Side-chain swaps in a minibinder against a putative amidophosphoribosyltransferase

The target is a putative amidophosphoribosyltransferase from Lewinellaceae.

Target sequence: MEVKIACPKCDWEPDGHKHWICDNCSTVFDTFETTGICPSCKKQFKDTECISCTKLSPHLDWYRNLDDWLMEQLAKIRERILADTE

Starting binder sequence: SKEEFKEIGKYVFLKALQSAPDKDRDEILSVYESFEREINAGPDEDAERIFLEKLKDLRFFLPKFYANLQ

Modelled complex:
């Protein structure tokens, strides 16, 4: 499976463009490229505004399948380690 | 490959930064920056070792996540 990024309220998918403005230093950035962190001043944003529905949602809620995807990848690493010991 | 571990690392650090208390945020960012620097500089065969070393550095910030690796 793959991680899907979409607004948790309206399903709008980020398009790779810089839509978010840091309220500390006014840098415009793509919050999904930087995982919710201003690339200039490093301020962390725990919530992200959707430009389609204008609602604010927890940044982590935008990442669908994330926990399952991580567990799948980490299981593969353990299997590779065990395979090397044969 | 480096690309696989960079993607895994990005999402591990995302969860760490979004879950940790504010006082730990700078240290978690520092570990992530060193992870990206080291993995980009080294060959593909070092990527897993670098990831696991940095994951150990995070274990105090993500006890629930780290416990699931066992």
């Amino acid at each position: 499976m793959e991680v899907k990024i979409a607004c948790p309220k309206c399903d709008w998918e980020p398009d790779g463009h810089k839509h978010w403005i840091c309220d500390n230093c006014s840098t415009v950035f793509d919050t999904f490229e930087t995982t919710g962190i201003c690339p200039s001043c490093k301020k962390q944003f725990k919530d992200t505004e959707c430009i389609s529905c204008t609602k604010l949602s927890p940044h982590l809620d935008w990442y669908r399948n994330l926990d399952d995807w991580l567990m799948e990848q980490l299981a593969k690493i353990r299997e590779r380690i065990l395979a090397d010991t044969e | 490959s480096k690309e696989e571990f960079k993607e895994i690392g990005k999402y591990v650090f995302l969860k760490a930064l979004q879950s940790a208390p504010d006082k730990d945020r700078d240290e978690i960012l520092s570990v992530y920056e060193s992870f990206e620097r080291e993995i980009n500089a080294g060959p593909d065969e070092d990527a897993e070792r670098i990831f696991l070393e940095k994951l150990k550095d995070l274990r105090f910030f993500l006890p629930k996540f780290y416990a699931n690796l066992q």

All structures here are modelled, and every binding effect is predicted from them rather than measured.

The first design makes two swaps in the binder's first helix, E7R and Q18H. Glu7 rests against target Trp69, and Gln18 against target Leu60. In silico, affinity improves over the start, making this the baseline for the next comparison. Arg7 keeps Trp69 and adds a salt bridge to target Glu2. His18 lies against target Gln44, His59 and Leu60, hydrogen-bonding to Gln44 and the Thr35 backbone. Either residue's new polar contacts could explain the gain.

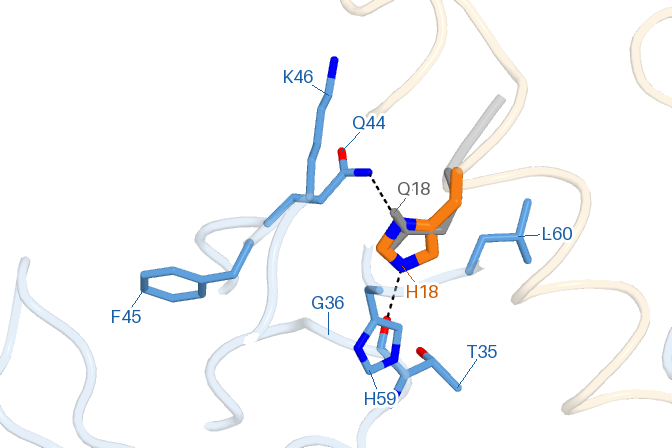
Q18H near target Thr35, Gln44, His59 and Leu60, with the old side chain gray, the new one orange and target residues blue. Throughout, dashed lines are the polar contacts of just the one model drawn; the text follows the consensus of the predictions, so the two can differ.

F51W changes a third-helix phenylalanine that contacts target Leu74 and Ile77. The swap is likely a setback, so Phe51 stays. Tryptophan reaches the same partners; its larger ring may fit less comfortably, though the contacts do not show why.

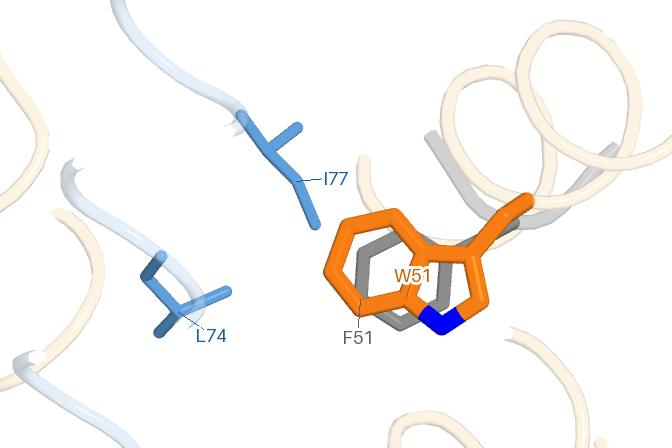
F51W beside target Leu74 and Ile77.

The next design pairs F5Y with D22G. Binder Phe5, in the first helix, touches target Ile77, while Asp22, in the second, forms a salt bridge with target Lys46. Grafting both onto the baseline leaves its predicted grip about the same, and neither is kept. Tyr5 adds a hydrogen bond to target Arg80. Gly22 loses the salt bridge, although the backbone of binder Ala20 now bonds to Lys46. Gains and losses may cancel.

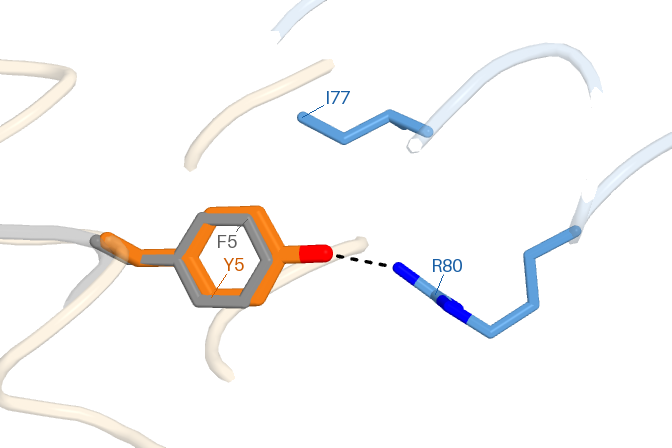
F5Y beside target Ile77 and Arg80.

F51Y adds a hydroxyl to the binder ring that meets target Leu74 and Ile77. With this swap, the complex is expected to form less readily, so the baseline stands. Tyr51 keeps Ile77 but loses Leu74. Taken with the tryptophan result, this suggests that the greasy patch prefers a compact, wholly nonpolar ring.

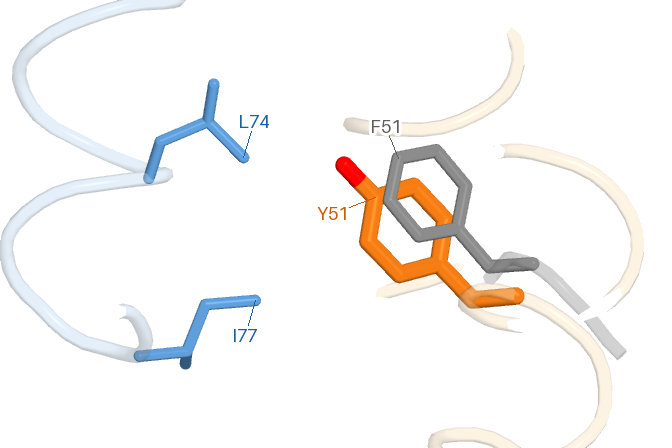
F51Y beside target Leu74 and Ile77.

S19T alters a first-helix serine that only grazes target Leu60. Computed affinity is on par with the baseline, which keeps Ser19. Threonine makes equally faint contact, so its extra methyl group probably has little to engage.

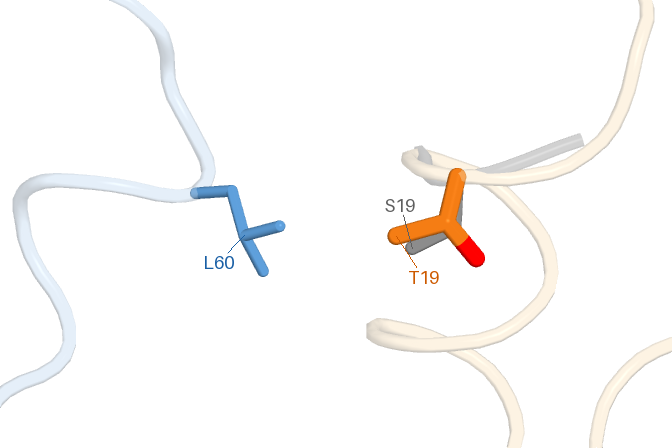
S19T near target Leu60.

F5L and Y11W come together in the first helix. Phe5 touches target Ile77, and Tyr11 nestles among target Val3, Tyr63, Leu66, Trp69 and Leu70. The pair is a predicted step backward and is dropped. Leu5 retains Ile77, but Trp11 loses Tyr63 and Leu70, and the salt bridges from binder Arg7 and Glu33 to target Glu2 and Lys42 disappear. A poorly fitting tryptophan is a plausible cause, though the leucine may contribute.

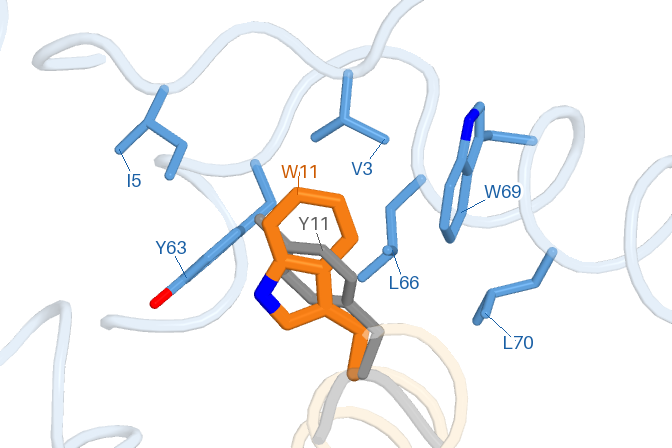
Y11W among target Val3, Tyr63, Leu66, Trp69 and Leu70.

Y32R replaces a second-helix tyrosine that has no consistent contact with the target. Adding it to the baseline tightens the modelled grip, and it is carried forward. Arg32 only brushes target Thr34, Thr35 and Ile37. Elsewhere, binder Glu48 and Leu52 pick up target Ile77, while binder Glu33 loses its salt bridge to target Lys42. These scattered changes offer no clear explanation.

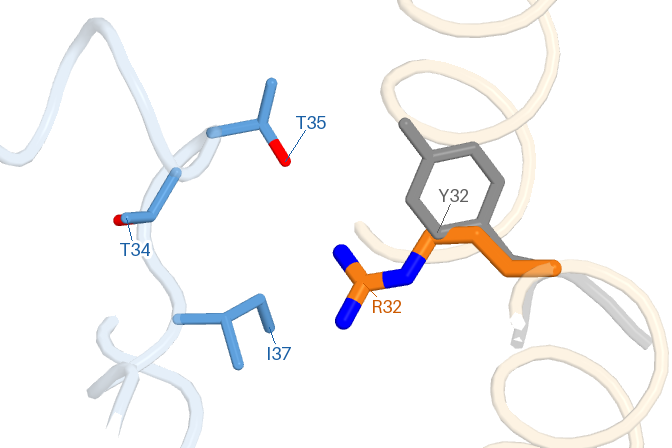
Y32R near target Thr34, Thr35 and Ile37.

Another design combines H18T and L52Y. Binder His18 hydrogen-bonds to target Thr35 and Gln44, and Leu52, in the third helix, touches target Ile77 and Ile81. If the binder takes both swaps, the complex is predicted to form less readily, so neither stays. Thr18 loses those bonds and merely skims target Leu60, and binder Leu17 loses its backbone bond to Gln44. Tyr52 keeps only Ile81. Threonine seems too short for its site, but either swap could be costly.

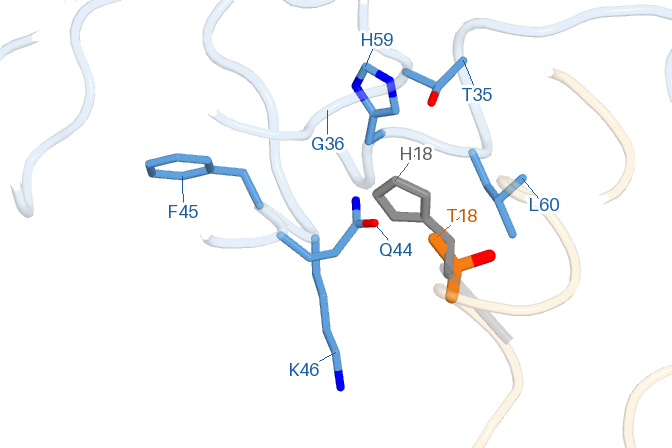
H18T near target Thr35, Gln44, His59 and Leu60.

F5Y now appears alone, at the binder phenylalanine beside target Ile77. In silico, affinity roughly matches the baseline, and Phe5 remains. Tyr5 keeps Ile77 and hydrogen-bonds to target Arg80, while binder Glu48 and Leu52 slip off Ile77. The new bond may earn little because it replaces bonds to water.

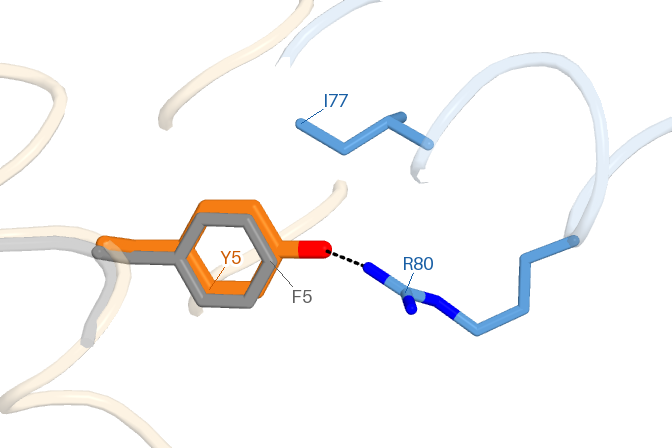
F5Y with target Ile77 and Arg80.

F5K and A20Y change that same Ile77 contact and a binder loop alanine just within reach of target Lys46. Together they are likely a setback, and both are discarded. Lys5 still meets Ile77 but puts a positive charge near target Arg80, while Tyr20 hardly engages Lys46. Repulsion is a reasonable suspect, although the swaps are not tested separately.

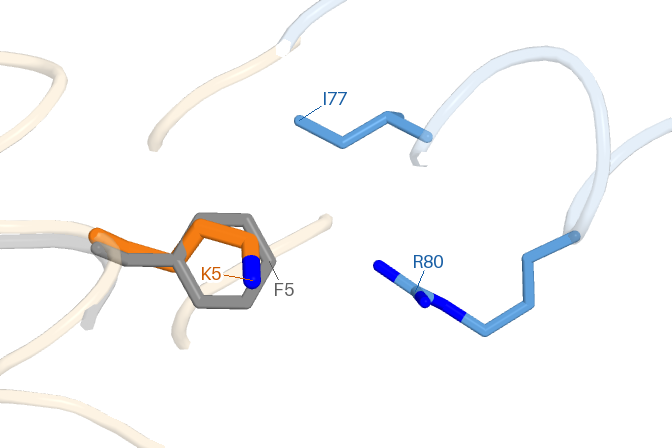
F5K beside target Ile77 and Arg80.

L14W enlarges a first-helix leucine seated against target Thr35, Leu60 and Tyr63. Grafting it onto the baseline greatly loosens the predicted grip, so Leu14 stays. Trp14 adds target His59 and Leu66 and a hydrogen bond to the Thr35 backbone. Its binder neighbors lose out, however: His18 gives up its own Thr35 bond, Leu17 its bond to target Gln44, and Lys15 its Leu60 contact. The big ring probably crowds them out of place.

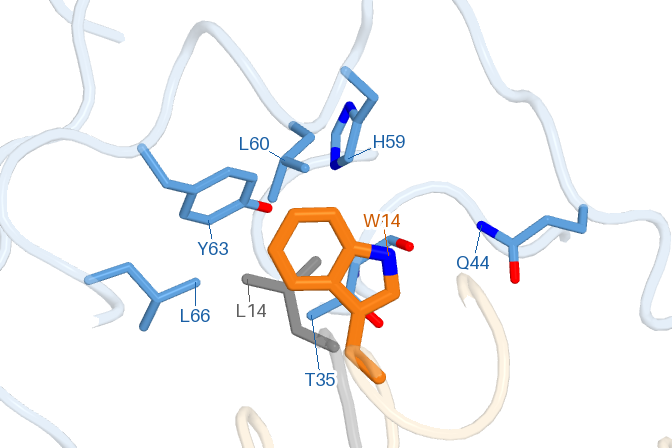
L14W among target Thr35, His59, Leu60, Tyr63 and Leu66.

N68V lies in the fourth helix, where Asn68 touches target Met71 and bonds through its backbone to target Arg78. With valine there, the complex is expected to form far more readily, and this becomes the baseline. Val68 preserves both contacts and adds target Leu74. A nonpolar side chain presumably suits this hydrophobic helix face better than an amide, which is costly to remove from water.

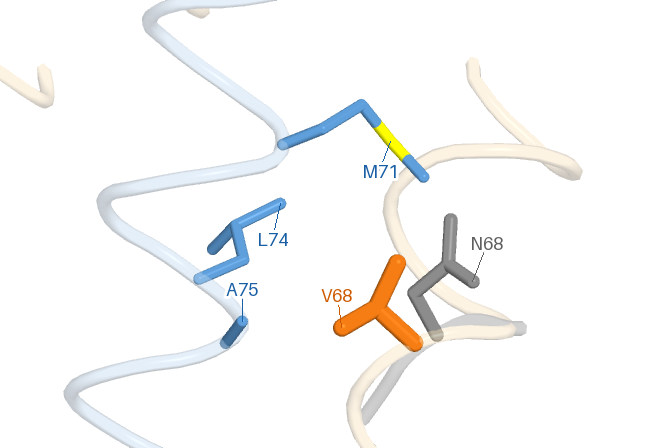
N68V beside target Met71, Leu74 and Ala75.

R25H and V68G follow as a pair. Binder Arg25, in the second helix, leans on target Gln44 and bonds to the target's Lys42 backbone, while Val68 covers target Met71 and Leu74. Computed affinity falls far below the baseline, and the pair is dropped. His25 keeps arginine's contacts and adds a hydrogen bond to Gln44, whereas Gly68 loses Met71, Leu74 and the bond to target Arg78. Glycine, which also tends to destabilize helices, is the likelier cause, though it is not isolated here.

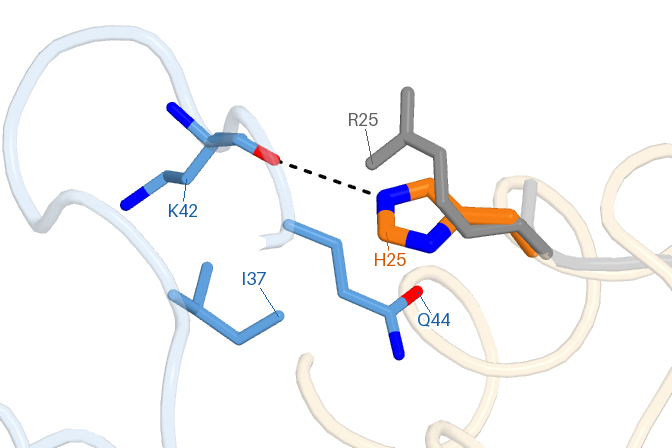
R25H near target Ile37, Lys42 and Gln44.

E48M replaces a third-helix glutamate that forms a salt bridge with target Arg80. It is likely a wash, and Glu48 is retained. Met48 settles against target Ile77, while binder Glu4 takes over the pairing with Arg80, which may make the trade an even one.

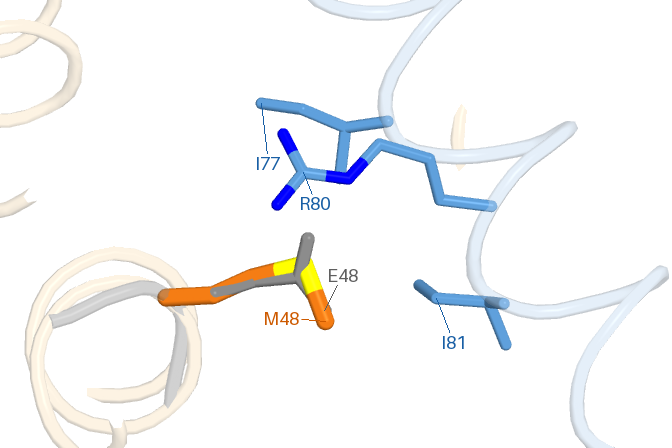
E48M near target Ile77, Arg80 and Ile81.

F5Y returns on the baseline containing Val68, where Phe5 still touches target Ile77. The graft leaves the predicted grip essentially unchanged and is not kept. Tyr5 again bonds to target Arg80, this time with no losses elsewhere, supporting the idea that this bond is worth little.

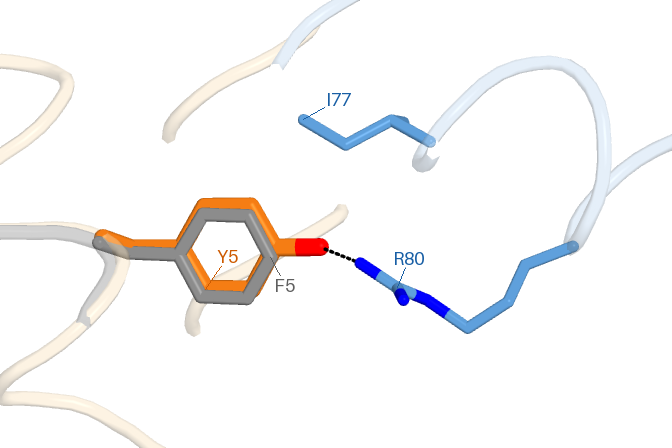
F5Y next to target Ile77 and Arg80.

H18Y and K64I affect separate helices. Binder His18 bonds to the target's Thr35 backbone beside Gln44, His59 and Leu60, and Lys64, in the fourth helix, forms a salt bridge with target Asp67. With both swaps, the complex is predicted to form far less readily, so the baseline holds. Tyr18 adds target Lys46 and a bond to the Phe45 backbone. Ile64 touches target Asp67, Leu70 and Met71, but binder Phe65 loses Asp67 and Leu70. The missing salt bridge or tyrosine's bulk could outweigh the added contacts.

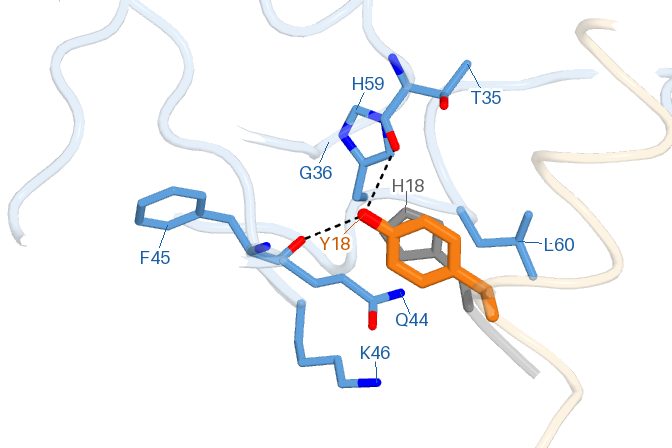
H18Y near target Thr35, Gln44, Phe45, Lys46, His59 and Leu60.

L29M and L55M change leucines in the second and third helices that scarcely reach target Ile37 and Leu74, respectively. In silico, affinity improves over the baseline, and both are kept. Met29 now rests against Ile37 and Met55 against Leu74, while binder Val68 gains target Ala75 and binder Leu17 gives up Ile37. Methionine's longer, flexible chain probably closes small gaps, though neither swap can take the credit alone.

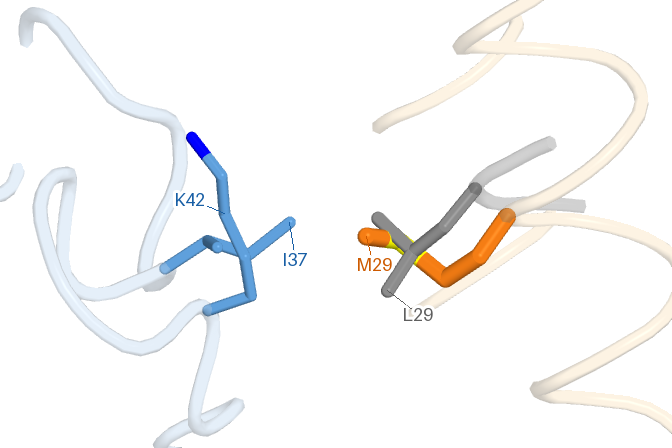
L29M near target Ile37 and Lys42.

This design is the best overall. It carries E7R, Q18H, L29M, Y32R, L55M and N68V, has a confidently modelled interface, and is predicted to bind far better than the start.

Final binder sequence: SKEEFKRIGKYVFLKALHSAPDKDRDEIMSVRESFEREINAGPDEDAERIFLEKMKDLRFFLPKFYAVLQ

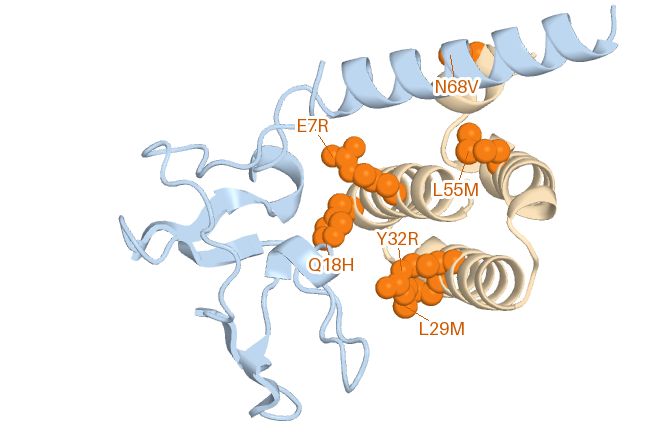
The final complex, with the target pale blue, the binder pale orange and side chains that differ from the start as orange spheres.

The predictions favor well-fitted nonpolar side chains along the target helix from Leu70 to Ile81, supplied by binder Phe51, Leu52, Met55, Phe65, Leu69 and, most clearly, Val68. In the binder's first helix, they favor Tyr11 and Leu14 around target Tyr63 and Leu66, with His18 bonding to the target's Thr35 backbone. The preferred design also sets Met29 against target Ile37 and Arg7 opposite target Glu2, and benefits from Arg32 for unclear reasons.

They argue against tryptophan at binder position 14 and either tryptophan or tyrosine at 51. Paired swaps cast less certain doubt on lysine at 5, tryptophan at 11, threonine or tyrosine at 18, isoleucine at 64 and glycine at 68. Overall, the models favor filling small hydrophobic gaps while preserving the hydrogen bonds to target Thr35 and Gln44.